# A minibinder against a Caulobacter RelE/ParE family toxin

The target, a type II toxin-antitoxin system toxin from Caulobacter: MSGYRLTPRAQRDFDEIWVYSKAKWGARRALTYLREIRATIALAAANPDLSPFDEDLPSGYRRRSTGSHFIFYRRGEGFIEIVRVLHQTMDIDSHLR

The starting minibinder, 83 residues long: QNYEYSEELIELAQALVIVLEHLPPDSASDSVYEAGFLAGQIIERARSGIYVIDEEEARKILEAAIKELGFSEEEAKAFAAEQ

The site runs from a target strand carrying Tyr4, Arg5 and Leu6 across a helical face. There the target offers nonpolar side chains such as Pro8, Trp18, Ala27, Leu31 and Leu34, alongside polar Gln11, acidic Asp15 and basic Lys22, Arg28, Arg35 and Arg38. The binder meets this surface mainly with its second helix.

All structures and outcomes here come from computation, not from experiment. Each design makes one edit to the template, meaning the best design so far, which is at first the starting sequence.

## Along helix 2

D30W puts tryptophan in place of binder Asp30, which rests against target Ala27 early in helix 2. The design ranks far worse than the template. The prediction cannot place it reliably on the target, so there are no new contacts to read. The indole may be too bulky here, or the helix may miss an aspartate, which often stabilizes a first turn.

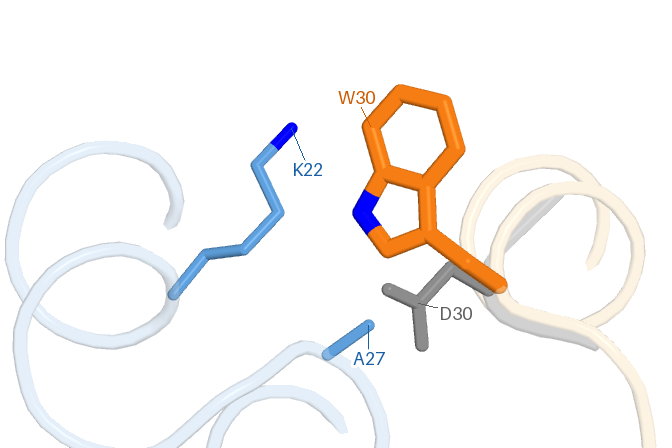
D30W is laid onto the template's pose near target Lys22 and Ala27, with the old side chain in gray, the new one in orange and target residues in blue. These views use one predicted model apiece and draw its polar contacts as dashes; a bond that most other predictions lack is treated as absent in the text.

Binder Phe37, in the middle of the helix, lies against target Phe14, Trp18 and Leu34, and F37V exchanges it for valine. The calculation strongly disfavors this design, and its binding mode is uncertain. Valine is still nonpolar, but probably too short to fill the space the ring occupies.

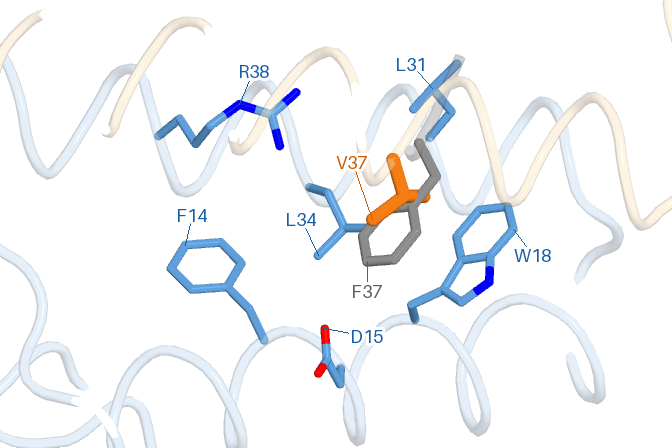
F37V is shown among target Phe14, Asp15, Trp18, Leu31, Leu34 and Arg38.

At the far end of the helix, S48W replaces the binder serine that hydrogen bonds to the backbone of target Leu6. The design ranks about the same, and the template is unchanged. Trp48 leans on target Pro8, and binder Glu44 gains a salt bridge to target Arg38. Meanwhile binder Arg45 loses its packing against target Gln11 and its salt bridge to Asp15, and binder Arg47 leaves target Tyr4. The gains and losses may roughly cancel.

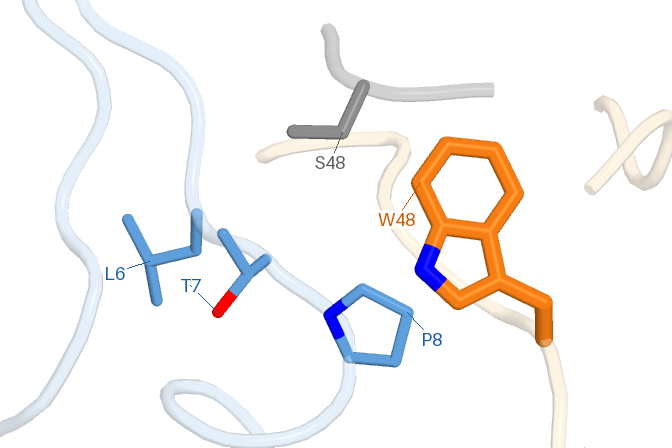
S48W is shown by target Leu6, Thr7 and Pro8, with the old binder laid onto the new pose.

R45T shortens binder Arg45, which lies along target Gln11, hydrogen bonds to it and forms a salt bridge with target Asp15. This design comes out level with the template and is not carried forward. Thr45 keeps no steady contact, while binder Glu21 gains a salt bridge to target Arg35. Either that pair compensates, or the arginine contributes less than its contacts suggest.

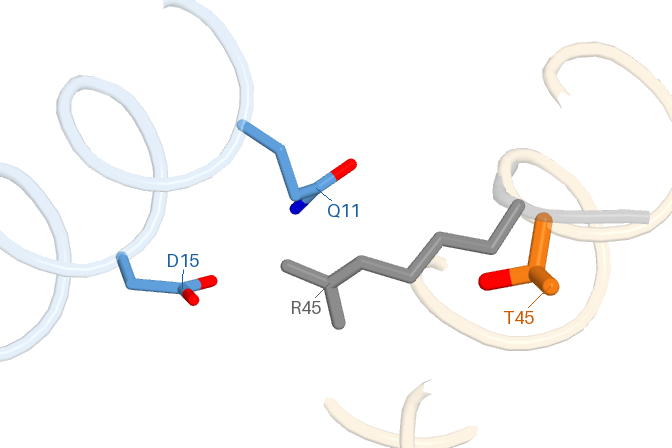
R45T is shown beside target Gln11 and Asp15.

G36L adds a side chain at binder Gly36, which only grazes target Leu31. The design comes out behind in the prediction. Leu36 does pack against Leu31, but binder Arg47 loses target Tyr4 and binder Ser48 loses its hydrogen bond to the target's Leu6 backbone. Extra bulk here may shift the helix enough to loosen its far end.

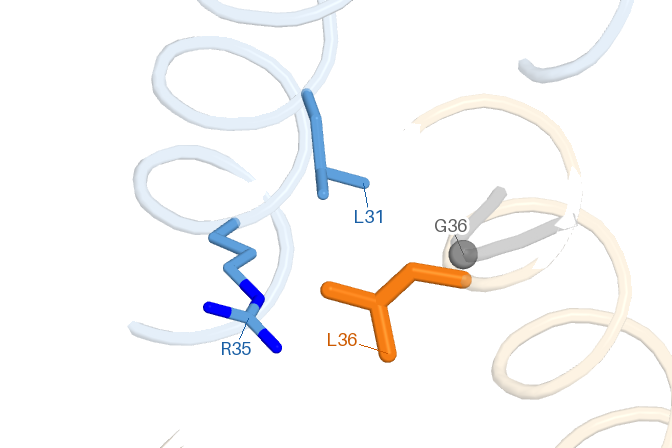
G36L is shown with target Leu31 and Arg35.

F37S swaps the binder ring that meets target Phe14, Trp18 and Leu34 for a small polar side chain. It ranks far worse, and no dependable complex emerges. As with valine, the likely cause is that a hydrophobic patch on the target is left uncovered.

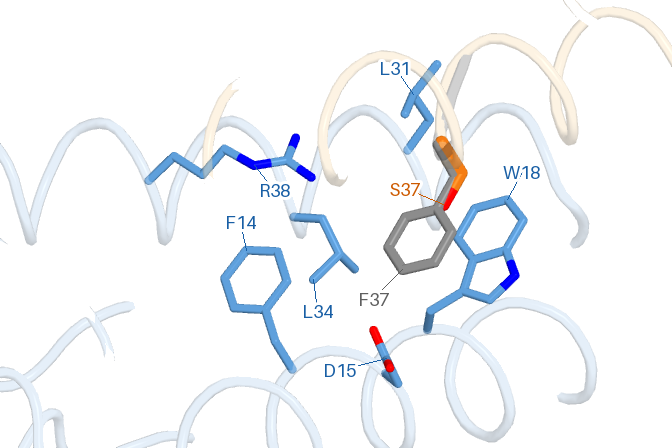
F37S is laid onto the template's pose among target Phe14, Asp15, Trp18, Leu31, Leu34 and Arg38.

G36P places proline at the binder glycine that brushes target Leu31. The design falls far behind, with no well-defined position on the target. Proline lacks the amide hydrogen needed for helical hydrogen bonding, so it probably distorts the middle of the main binding helix.

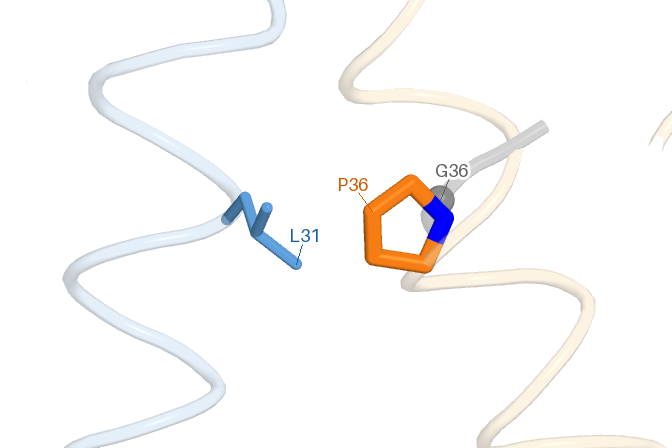
G36P is shown next to target Leu31.

Binder Glu34 packs against target Trp18 and Lys22 and forms a salt bridge with the lysine. E34M substitutes an uncharged side chain of similar length. The calculation heavily disfavors it and yields no trustworthy arrangement of the chains. Methionine could still offer packing, which suggests that the negative charge is what matters.

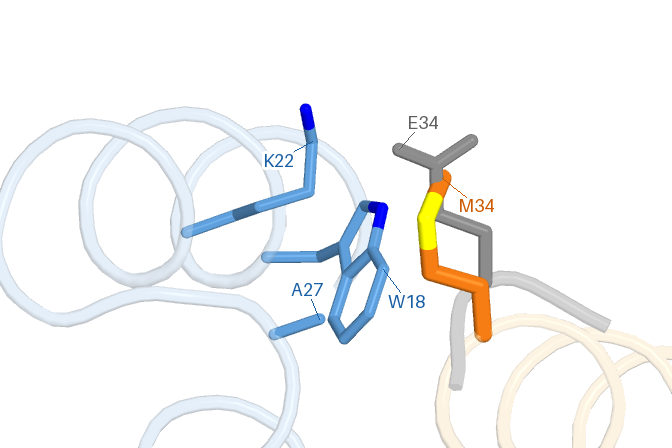
E34M is shown with target Trp18, Lys22 and Ala27.

R45Q puts glutamine in place of the binder arginine that engages target Gln11 and Asp15. The design ranks better and becomes the template. Gln45 only just reaches Gln11, while binder Gln41 gains a hydrogen bond to target Arg38. Removing a positive charge may help on a face rich in basic residues, but threonine removes it too, without a gain. Glutamine's greater preference for helices, or the new bond from Gln41, may make the difference.

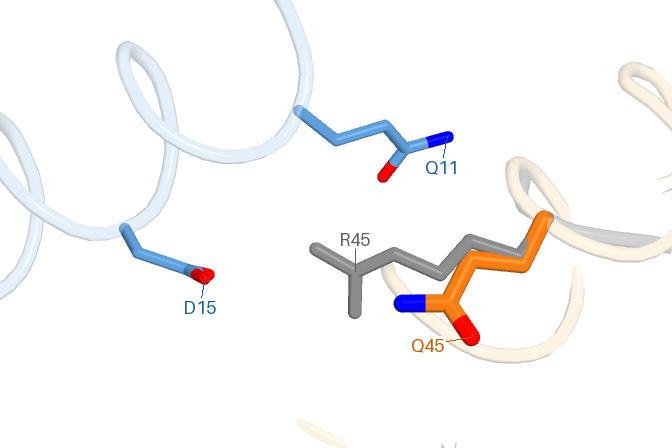
R45Q is shown beside target Gln11 and Asp15.

## The patch around target Ala27

In the template, which now carries R45Q, binder Tyr33 on helix 2 covers target Ala27, Arg28 and Leu31. Y33Q trades its ring for a flexible amide side chain. The design comes out far behind, and its placement is unresolved. Glutamine probably cannot supply the broad, flat surface that tyrosine lays over these residues.

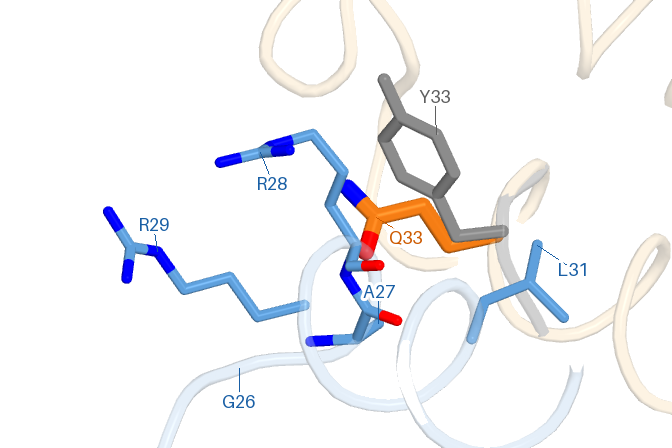
Y33Q is laid onto the template's pose near target Gly26, Ala27, Arg28, Arg29 and Leu31.

D30L replaces binder Asp30, still against target Ala27, with a nonpolar residue of similar branching. It ranks far worse and has no reliable docked structure. Leucine is much smaller than tryptophan, so bulk alone is an unlikely explanation for both edits. Aspartate's charge may suit the start of the helix and the basic target surface nearby.

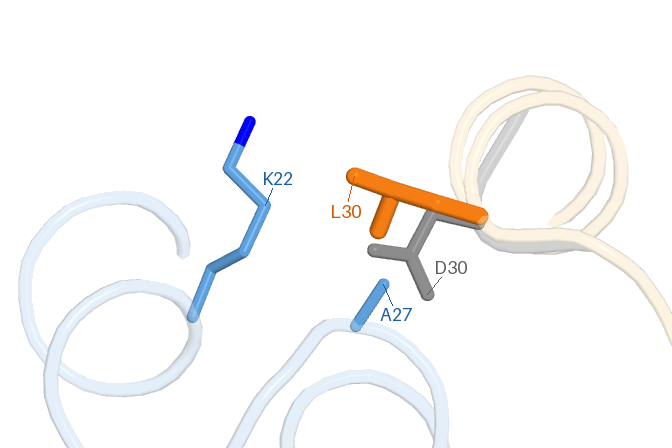
D30L is laid onto the template's pose near target Lys22 and Ala27.

Y33R brings arginine to the position where the binder's tyrosine spans target Ala27, Arg28 and Leu31. This design is strongly disfavored, and the prediction settles on no convincing complex. Repulsion from Arg28 could contribute, although the similar result with neutral glutamine points to the lost ring as the shared cause.

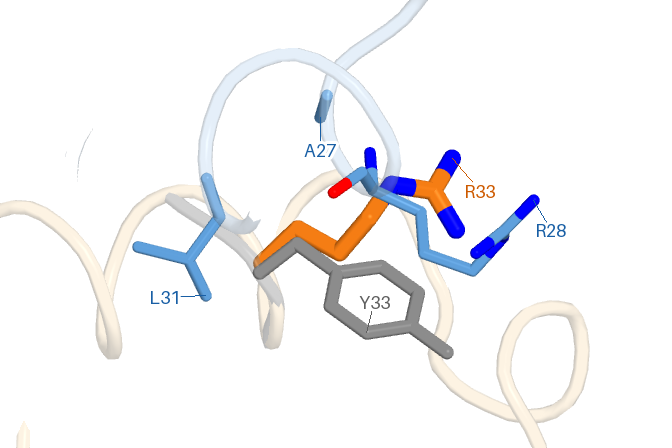
Y33R is laid onto the template's pose by target Ala27, Arg28 and Leu31.

## The target strand and its neighbors

Late in helix 2, binder Arg47 rests on target Tyr4, and R47K changes it while keeping the charge. The ranking hardly moves, so the template keeps arginine. Lys47 makes only glancing contact with target Tyr4 and Arg5, suggesting that close packing at this position adds little.

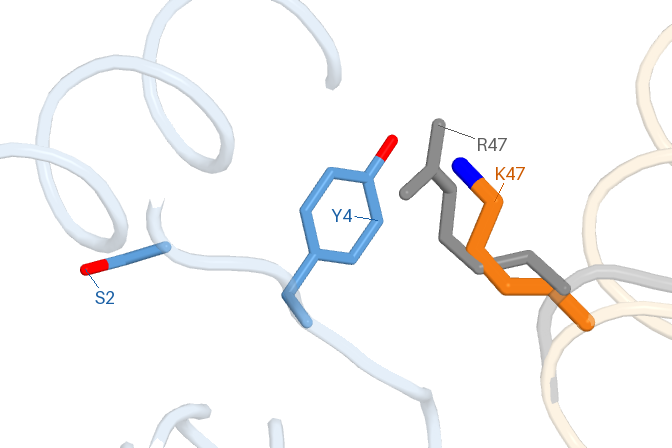
R47K is shown with target Ser2 and Tyr4.

S48D introduces a negative charge at binder Ser48, which in this template touches target Arg5 and hydrogen bonds to the backbone of Leu6. The design ranks far worse. Asp48 retains both interactions and binder Glu44 gains a salt bridge to target Arg38, but binder Gln41 loses its bond to Arg38 and binder Ile50 comes off target Pro8. These contacts do not clearly explain so large a drop. One possibility is the cost of partly burying a carboxylate against the strand.

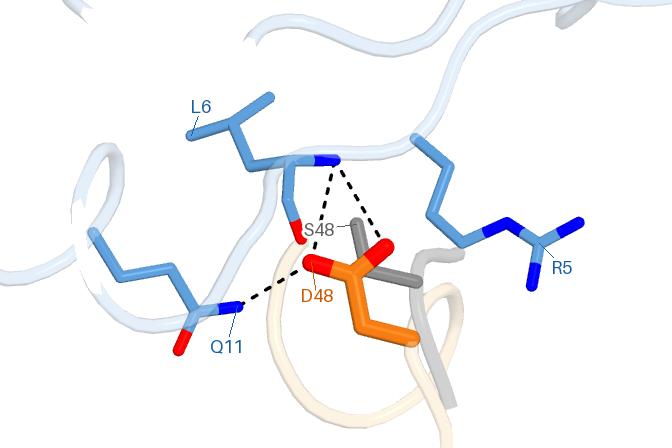
S48D is shown with target Arg5, Leu6 and Gln11.

Binder Glu44, on helix 2, hydrogen bonds to target Tyr4 and lies against Tyr4 and Arg38. E44D shortens it by one methylene. The design comes out ahead and becomes the template, carrying both R45Q and E44D. Asp44 gives up Tyr4, packs against target Leu6 and Arg38, and forms a salt bridge with Arg38. Binder Phe37 also gains contact with target Asp15. In exchange, binder Glu34 and Ser48 stop packing against target Lys22 and Arg5 respectively, and binder Gln41 loses its bond to Arg38. The shorter acid may hold its charge in a better position for the arginine, with less flexibility to give up.

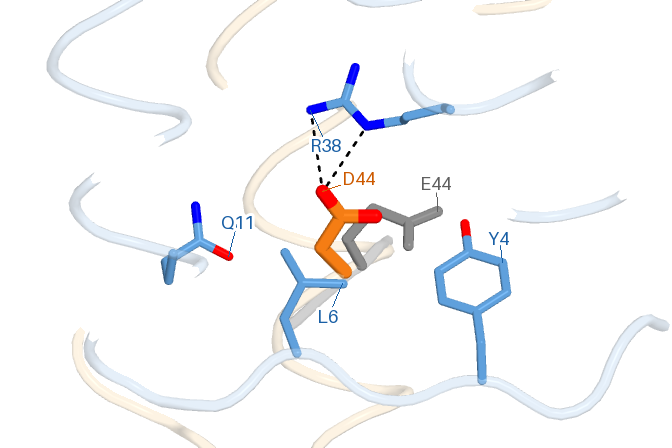
E44D is shown among target Tyr4, Leu6, Gln11 and Arg38.

Q45R returns arginine to binder position 45, where glutamine lightly touches target Gln11. The calculation disfavors the design, and glutamine stays. Arg45 again packs against Gln11 and pairs with target Asp15, so the contacts alone do not account for the result. The cost of ordering and desolvating a long, charged side chain may exceed what the salt bridge returns.

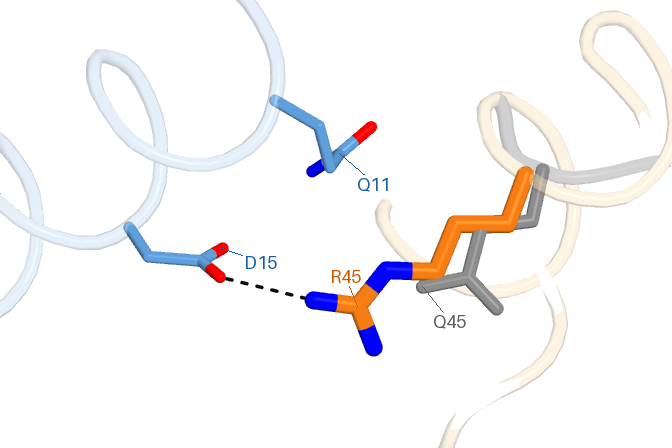
Q45R is shown beside target Gln11 and Asp15.

In the loop after helix 2, binder Ile50 sits against target Pro8, and I50G removes its side chain. The design lands far behind the template. Gly50 has no lasting contact with the target, and binder Phe37 loses target Asp15. Isoleucine probably anchors this end of the interface, and glycine may also make the loop more mobile.

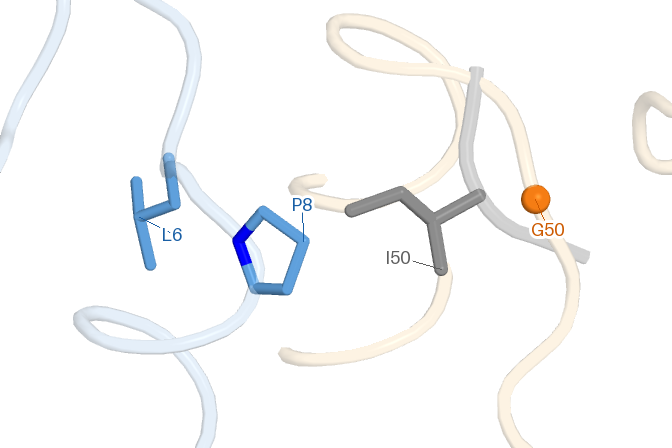
I50G is shown with target Leu6 and Pro8.

## The helix 1 edge

L20E puts an acid at binder Leu20, a helix 1 residue that skims target Leu31 and Arg35. The design is neither favored nor disfavored, and the edit is not kept. Glu20 forms a salt bridge with Arg35, while binder Glu21 loses its packing against that residue. One neighboring acid seems simply to take over from the other.

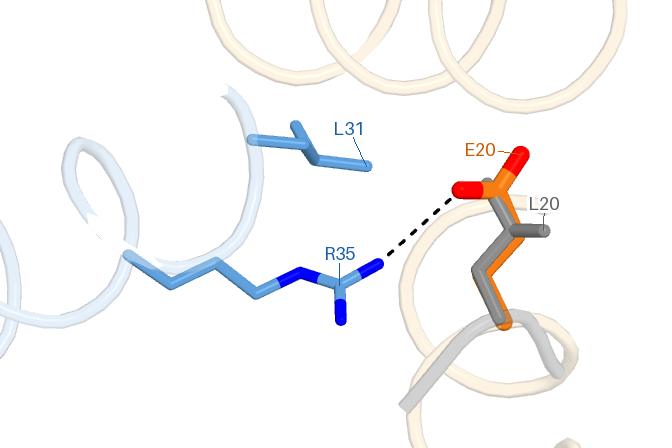
L20E is shown with target Leu31 and Arg35.

## The whole interface

The best design overall carries E44D and R45Q, ranks far better than the start and has a confidently predicted interface.

Its sequence is: QNYEYSEELIELAQALVIVLEHLPPDSASDSVYEAGFLAGQIIDQARSGIYVIDEEEARKILEAAIKELGFSEEEAKAFAAEQ

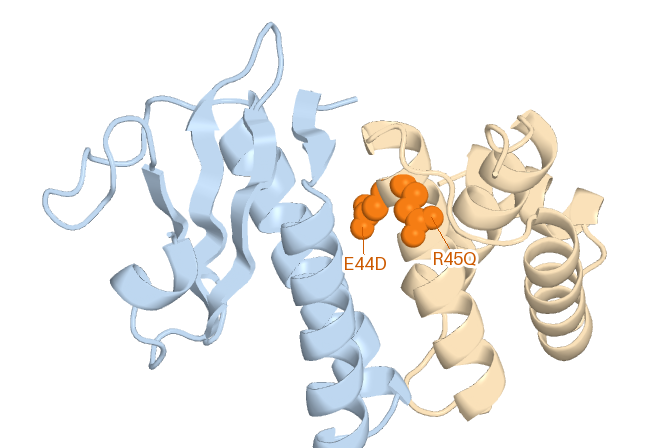
The final complex is shown with the target in pale blue, the binder in pale orange and the side chains changed by E44D and R45Q as orange spheres.

The predictions favor a binder helix with an aromatic center: Tyr33 over target Ala27, Arg28 and Leu31, and Phe37 against target Asp15, Trp18 and Leu34. They favor acids on either side of it, with binder Asp30 beside target Ala27, Glu34 paired with target Lys22 and the short Asp44 paired with target Arg38. Beyond the helix, they favor keeping nonpolar Ile50 against target Pro8. At binder position 45, glutamine ranks above arginine despite making less contact.

The calculation is largely indifferent to glutamate at binder position 20, lysine at 47 and tryptophan at 48. It disfavors replacing the aromatic rings with the nonaromatic residues tried, putting nonpolar residues at 30 or 34, exchanging Gly36 for leucine or proline, placing aspartate at 48 and stripping the side chain from position 50.